Substitutions in a minibinder against an AB hydrolase-1 domain-containing protein

The starting design was a 63-residue minibinder set against an AB hydrolase-1 domain-containing protein from Hypocreomycetidae. All structures and outcomes described here were computed, and none was tested by experiment.

Target sequence, possibly a single domain of the protein: MTKSRKSTVNVPHLGGIDAAYLMPEALDNSKPTLILIHGFMMSSEVYDKHYNSTFLKERVNLIGIDLLGHGETRTKNETFTYWDSAIMGLQVMEALGVKRSFVLGTSQGGWVAARMCLLAPDKVRVIR

Starting design: MSLLFLATEEQVERVEELAGDGIQVAMEPPSPDGEPPEFLIRIQPDHPKYEELEALAERLAEE

This is the structural model for those sequences.
């Protein structure tokens, strides 16, 4: 049985989401944070080159999140939108103690990143 | 794939001077302490000066 590289945190949206994420190193409160959002039919592993970059990790906390319906993220609710994934992303930030973050998203993940910023402009800035 | 690094506002000016077009810059969300924001810079690997910009980013990180 292969153990997952991902951690999970339960967040309350949709009656409970077990949100899966990749975080290569423990959060360092002295560093800004970058949340990485994958695109359609992918998962947080698409950013493996970022997770393995010593240069980047020395300056920035990295957190890749599996979106609803993708990877290891689980919820009992079968109906959700990109807005629901954005709310989940913000709740993951709260659960992990991340007060402010940059967010990078590719393709469909860009829509989620933009929605996170629309919902919480004082906490999130998107890099395109 | 892309180059990602942090920069102060002054350092962003130096990156923009070398790069011209073709970079993305995001300013850090406001700090409750009122400290000056840092900036995240993203540069695609097909940028014509990618290697020069990578070397600059490494030098800036040491400042």
């Amino acid at each position: 049985m292969t153990k997952s590289r991902k951690s999970t945190v339960n967040v309350p949206h949709l009656g409970g989401i077990d949100a899966a994420y990749l975080m290569p190193e423990a959060l360092d409160n002295s560093k800004p944070t970058l949340i990485l959002i994958h695109g359609f039919m992918m998962s947080s592993e698409v950013y493996d080159k970022h997770y393995n970059s010593t240069f980047l990790k020395e300056r920035v906390n990295l957190i890749g999140i599996d979106l609803l319906g993708h990877g290891e993220t689980r919820t009992k609710n079968e109906t959700f939108t990109y807005w629901d994934s954005a709310i989940m992303g913000l709740q993951v930030m709260e659960a992990l103690g991340v007060k402010r973050s940059f967010v990078l998203g590719t393709s469909q993940g860009g829509w989620v990143a933009a929605r996170m910023c629309l919902l919480a402009p004082d906490k999130v800035r998107v890099i395109r | 794939m892309s180059l990602l690094f942090l920069a102060t506002e002054e350092q962003v000016e130096r990156v923009e001077e070398l790069a011209g077009d073709g970079i993305q810059v995001a300013m850090e969300p406001p700090s409750p302490d009122g400290e000056p924001p840092e900036f995240l810079i993203r540069i695609q690997p097909d940028h014509p000066k990618y290697e020069e910009l990578e070397a600059l980013a490494e030098r800036l990180a040491e400042e």

The binder laid its strands across a largely hydrophobic surface. On its first strand, L4 rested on target L56, F5 on target F55, and L6 on target P32, R59, V60 and F102. From the second and third strands, A26 and L40 covered target F102 and I127, while Q24 and R42 reached target R128. Binder loop residues E28 and P29 met target R100, and A61, in the binder's second helix, lay against target F55 and R59.

1. The first variant combined S2E and E38L, both in binder loops. S2 had grazed target H50, and E38 had grazed target P32 and F102. If both substitutions were made, binding was predicted to be better, and this became the best design so far. E2 lay against target H50 and hydrogen-bonded to it, while L38 kept the same marginal contacts. The longer reach of glutamate may have helped, as may removing a charge beside nonpolar residues, but the effects were not separated.

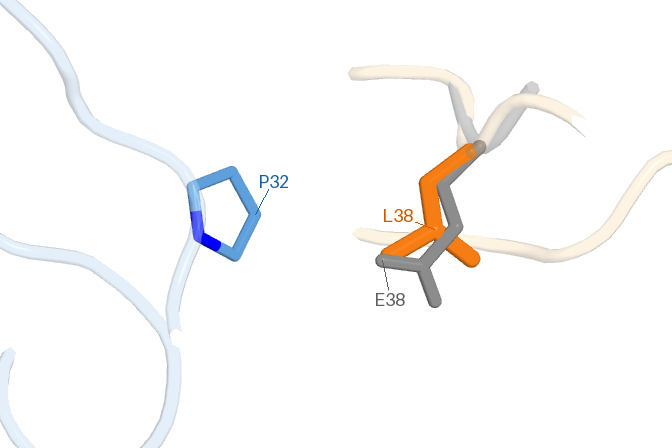
Binder E38L beside target P32, with the old side chain in gray, the new one in orange and the target in blue. Dashes in these pictures mark polar contacts in a single prediction; only those that persist from model to model count as bonds in the text.

2. R42L changed the third strand, where arginine had contacted target L104, I127 and R128 and hydrogen-bonded to the R128 backbone. As for predicted binding, it improved greatly, and R42L was carried forward. L42 rested on target I127, and the hydrogen bond was gone. Leucine probably suited this hydrophobic patch better, and it also removed a positive charge from beside target R128.

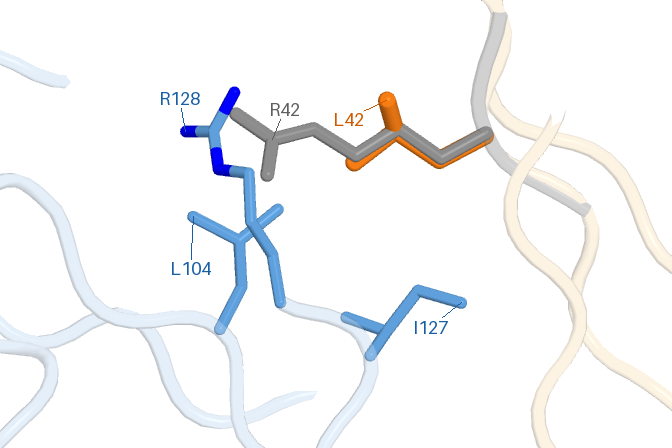
Binder R42L with target L104, I127 and R128.

3. V25W was paired with P29E. V25, on the second strand, had only brushed target I127, whereas P29 had made a backbone hydrogen bond to target R100 and nestled against R100, S101, K123, V124 and R125. This variant's predicted binding was far weaker than that of the best design so far. The binder could not be placed reliably. Losing proline's rigid ring or adding tryptophan's bulk could each have been responsible.

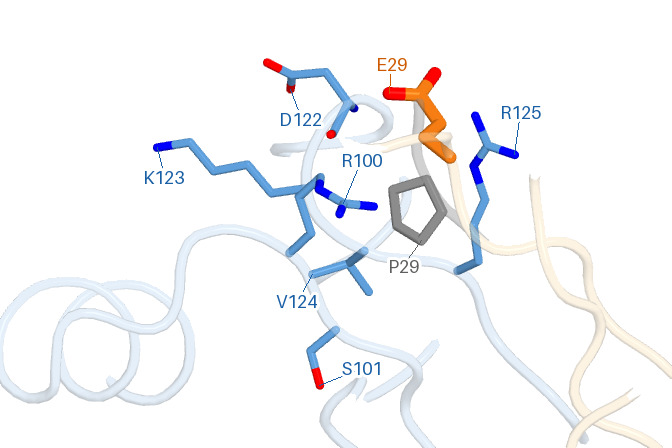
Binder P29E, overlaid on the earlier design's pose, with target R100, S101, D122, K123, V124 and R125.

4. L40I altered a third-strand leucine that had sat against target L34, F102 and I127. As I read the prediction, it was a large loss for binding. I40 touched the same residues, although binder L4 lost contact with target L104. The contacts hardly explained so large an effect. Since isoleucine is similarly hydrophobic but branches closer to the backbone, shape probably mattered here.

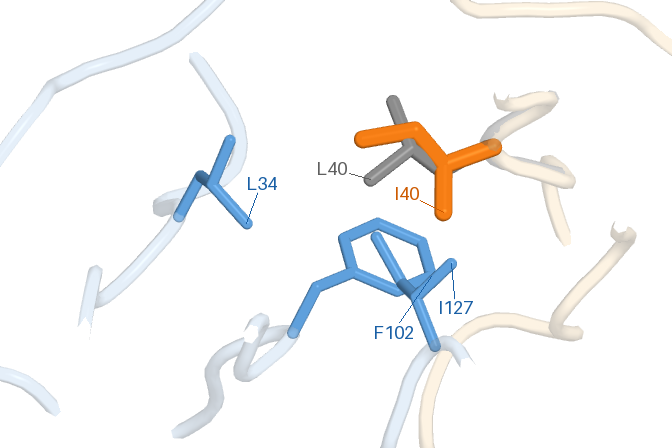
Binder L40I with target L34, F102 and I127.

5. Q24I and P29R came together. Q24, on the second strand, had leaned on target R100's distant counterpart R128, and P29 had fitted against target R100, S101 and K123 through R125. Should both be adopted, the prediction indicated, the target would be held far more weakly. No dependable arrangement emerged. Arginine at position 29 may have been repelled by the target's basic residues, though the loss of proline or the change at position 24 could also have accounted for it.

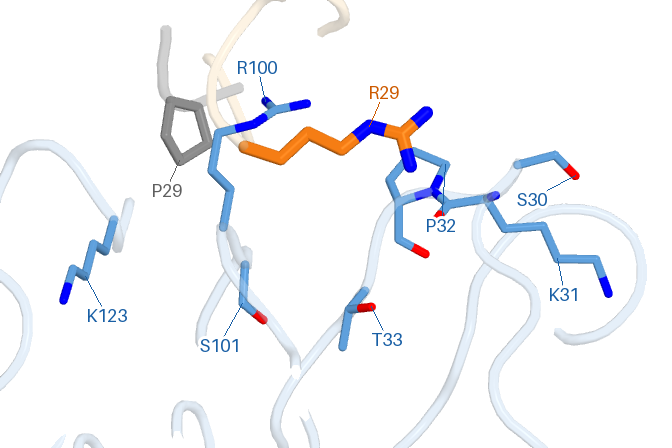
Binder P29R, overlaid on the earlier design's pose, with target S30, K31, P32, T33, R100, S101 and K123.

6. L4F was combined with E28R. L4 had touched target L56 and L104, and E28 had formed a salt bridge with target R100 while lying against F102. With these substitutions, the modelled complex weakened sharply. The binder's position became uncertain. Reversing the charge opposite target R100 was a plausible cause, and phenylalanine may also have crowded the space that leucine had filled.

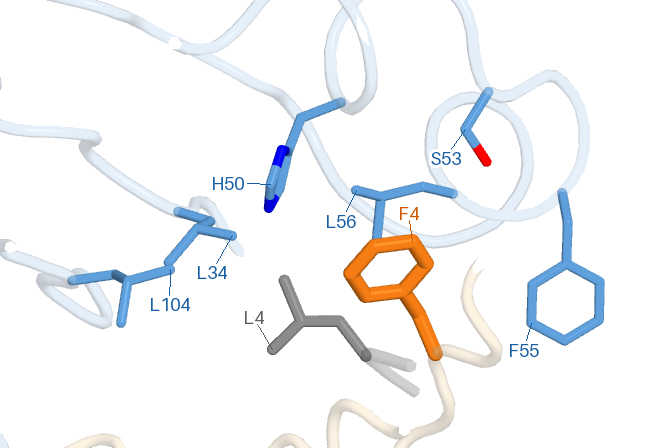
Binder L4F with target L34, H50, S53, F55, L56 and L104.

7. E2Y and M27W introduced aromatic side chains. E2 had hydrogen-bonded to target H50, and M27, on the second strand, had skimmed target F102 and R125. If these were made, binding was expected to be much poorer. There was no trustworthy structure from which to read new contacts. The glutamate's hydrogen bond may have been missed, or either ring may have been hard to accommodate.

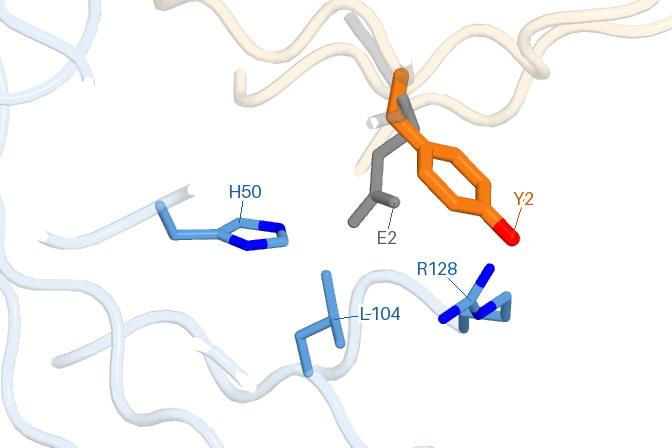
Binder E2Y, overlaid on the earlier design's pose, with target H50, L104 and R128.

8. E28V and P29A changed adjacent loop residues. E28 had paired with target R100 and touched F102, while P29 had lain against target R100, S101 and K123 through R125. In the case of this pair, predicted binding suffered badly. The binder found no well-defined position. Valine cannot form a salt bridge and alanine restrains the backbone less than proline, so the loop may have lost both attraction and shape.

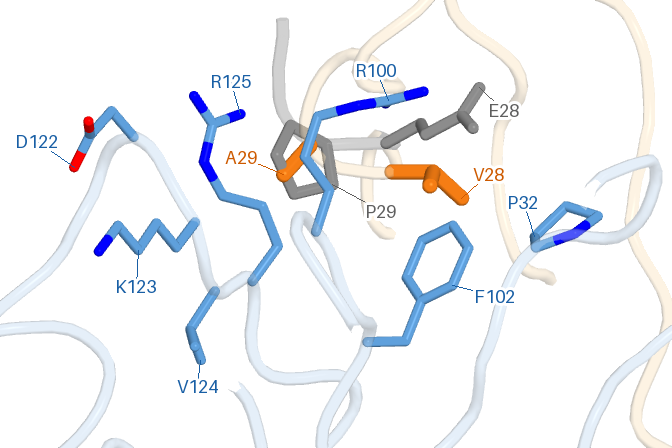
Binder P29A and E28V, overlaid on the earlier design's pose, with target P32, R100, F102, D122, K123, V124 and R125.

9. L4I was made alone on the first strand, where leucine had contacted target L56 and L104. This variant's computed binding was about on par with that of the best design so far, and L4 was retained. I4 touched target L34 and L56, binder L42 picked up target L104, and binder P29 lost target S101. The hydrophobic contacts seemed to redistribute, which may explain why isoleucine was tolerated here but not at position 40.

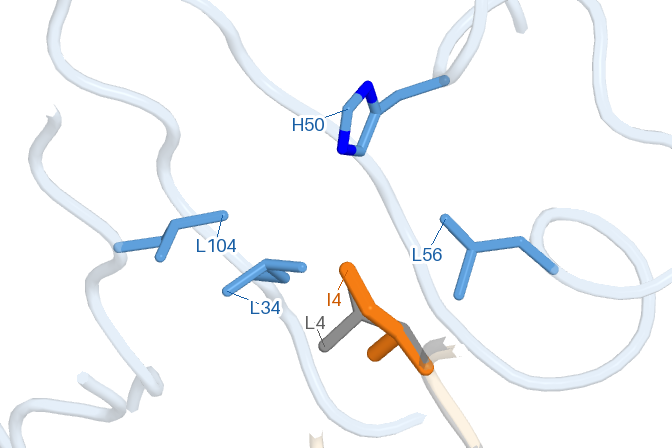
Binder L4I with target L34, H50, L56 and L104.

10. P30Q replaced a loop proline that had made only glancing contact with target R100, D122 and R125. I read the predicted result as a loss for binding. Q30 nevertheless gained a backbone hydrogen bond to target R100, the binder's own P32 came against that arginine, and binder Q24 hydrogen-bonded to the backbone of target R128. These added contacts did not explain the decline. Proline may have been more useful for holding the loop in shape.

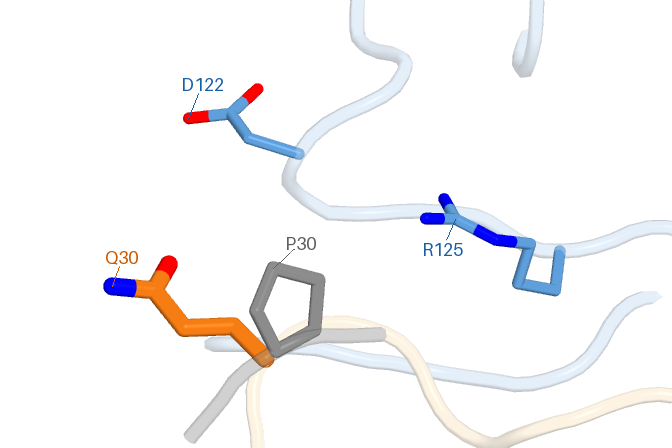
Binder P30Q with target D122 and R125.

11. E28Q was paired with L40W. E28 had supplied the salt bridge to target R100, and L40 had covered target L34, F102 and I127. Were both adopted, the target was expected to be held much more weakly. The geometry of the complex was left unresolved. Tryptophan was plausibly too large for a site that had already proved sensitive to isoleucine, and neutral glutamine would have given up the charge pairing.

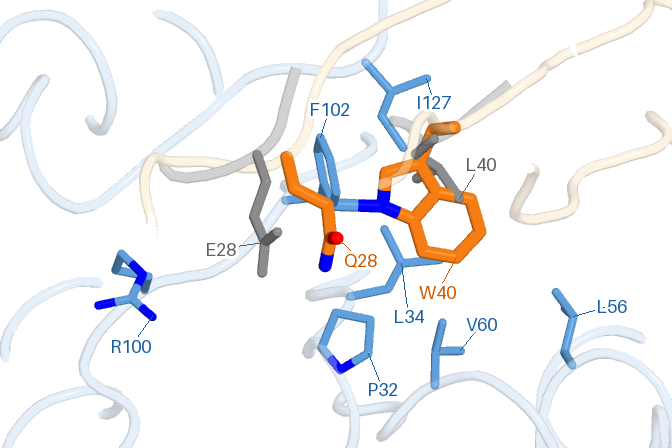
Binder L40W and E28Q with target P32, L34, L56, V60, R100, F102 and I127.

12. L4A and L42M changed leucines on the first and third strands. L4 had rested on target L56 and L104, and L42 on target I127. Owing to the pair, the predicted complex weakened greatly. No reliable placement was found. Alanine may have left a hydrophobic gap, and flexible methionine may have fitted less well than leucine, but neither was tried alone.

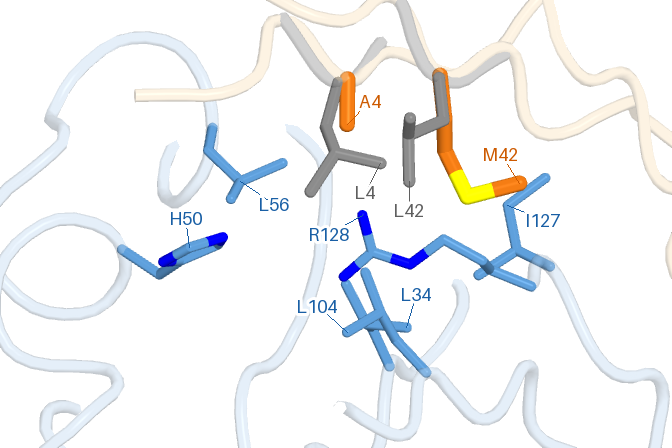
Binder L4A and L42M, overlaid on the earlier design's pose, with target L34, H50, L56, L104, I127 and R128.

13. E2N and Q44D both fell in loops. E2 had hydrogen-bonded to target H50, and Q44 had just reached target R128. If both were made, binding was predicted to be far poorer. The modelled arrangement was too uncertain to interpret. Asparagine, shorter and uncharged, may have been a poor stand-in for glutamate, and any attraction between aspartate and target R128 was apparently not enough.

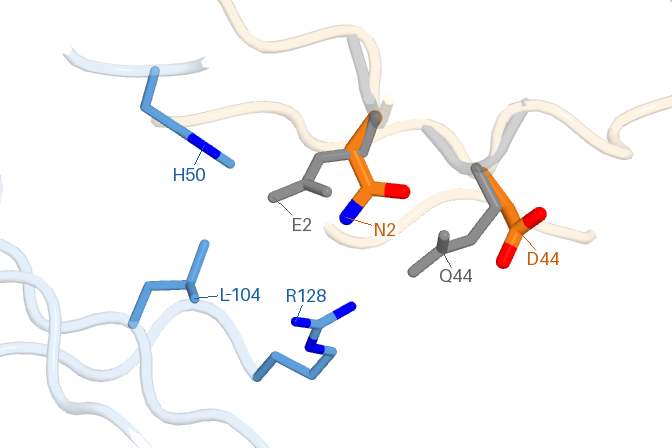
Binder E2N and Q44D, overlaid on the earlier design's pose, with target H50, L104 and R128.

14. E2Y was next combined with L38D. E2 had bonded to target H50, and loop residue L38 had lightly touched target P32 and F102. For this combination, computed binding suffered heavily. The binder had no clear seat on the target. Both variants carrying Y2 had now fared badly, which cast suspicion on it, although returning an acid to position 38 could also have hurt.

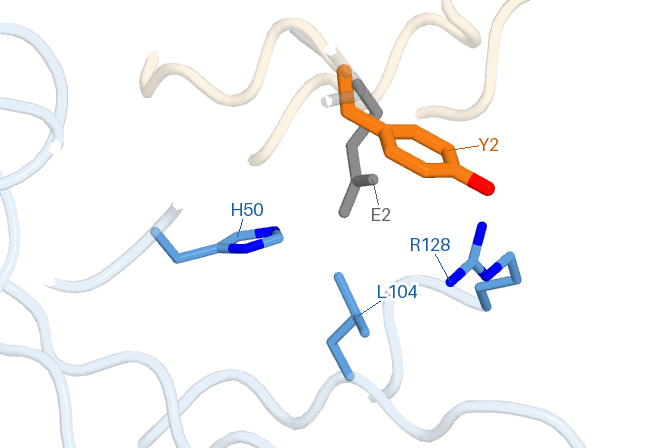
Binder E2Y, overlaid on the earlier design's pose, with target H50, L104 and R128.

15. E2S restored the starting serine, alongside E62A in the second helix. E2 had hydrogen-bonded to target H50, while E62 had made no lasting contact with the target. This variant's predicted binding was much weaker than that of the best design so far. Neither S2 nor A62 engaged the target consistently, and binder L4 lost target L104. The missing hydrogen bond was the simplest explanation, although an indirect effect of E62A remained possible.

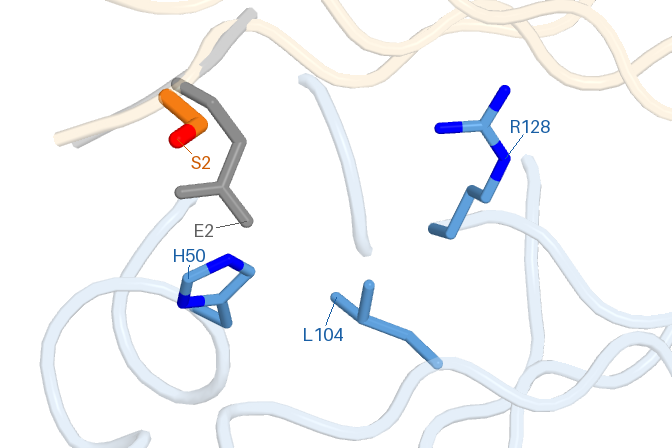
Binder E2S with target H50, L104 and R128.

16. E35S and Q44E both changed loop residues. E35 had lacked any persistent target contact, and Q44 had brushed target R128. By my reading, the pair was a predicted gain for binding, and it became the best design so far. E44 formed a salt bridge with target R128, while S35 remained unengaged. Binder E2 also paired with target R128, binder M27 gained a backbone hydrogen bond to target R125, and binder P29 lost target S101. Charge pairing around target R128 was a plausible reason, but a contribution from E35S could not be excluded.

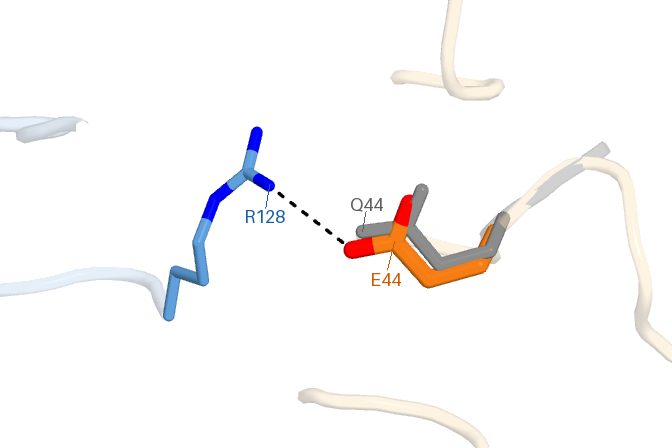
Binder Q44E with target R128.

17. F5I was combined with P29E. F5, on the first strand, had lain against target F55, and P29 had held its backbone hydrogen bond to target R100 while touching R100 and K123 through R125. As a result of these substitutions, the modelled complex weakened severely. The binder could not be positioned with any certainty. Losing proline again offered an explanation, as did losing the aromatic contact with target F55.

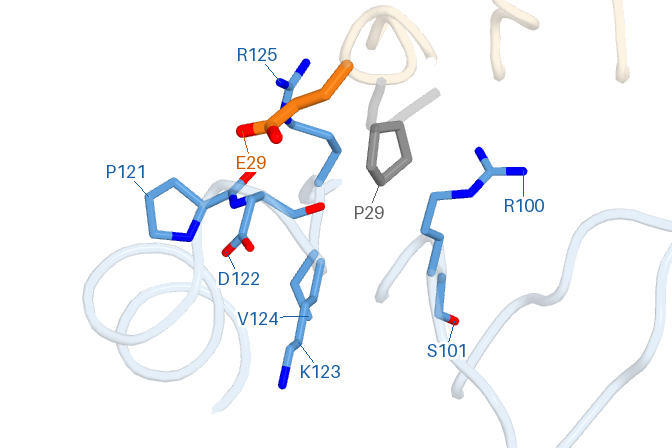
Binder P29E, overlaid on the earlier design's pose, with target R100, S101, P121, D122, K123, V124 and R125.

The best design overall was variant 16, which carried S2E, E35S, E38L, R42L and Q44E. Its predicted binding was far better than that of the starting design, and its interface was modelled with confidence.

Final design: MELLFLATEEQVERVEELAGDGIQVAMEPPSPDGSPPLFLILIEPDHPKYEELEALAERLAEE

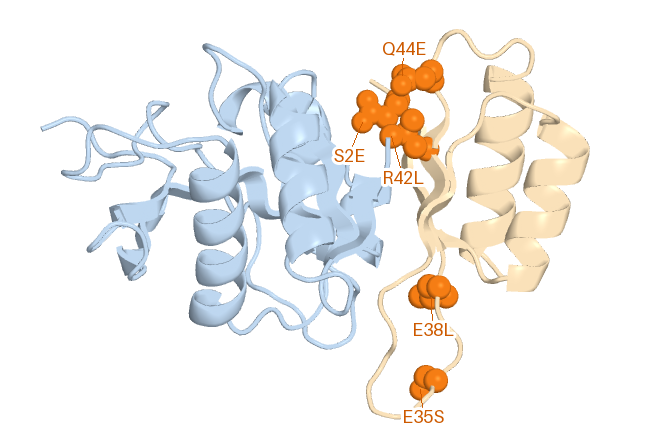
The whole final complex, with the target in pale blue, the binder in pale orange and the side chains that differ from the start as orange spheres.

The predictions favored a binder with a closely fitted hydrophobic face over target L34, L56, F102, L104 and I127. Single substitutions gave the clearest evidence: leucine was strongly preferred to arginine at binder position 42 and to isoleucine at 40, while position 4 accepted leucine or isoleucine. Binder F5, L6, A26 and A61 extended this face, though their individual importance was not established.

Around that face, the predictions favored glutamates, with binder E2 at target H50 and R128, E28 at target R100, and E44 at target R128. They also favored keeping the binder's loop prolines P29 and P30. Apart from P30, these preferences rested on paired substitutions and were less certain. The changes to avoid, on this evidence, were replacing binder E2, E28 or either of those prolines, setting positive charges against the target's arginines, and putting much larger or smaller side chains in place of the interface leucines.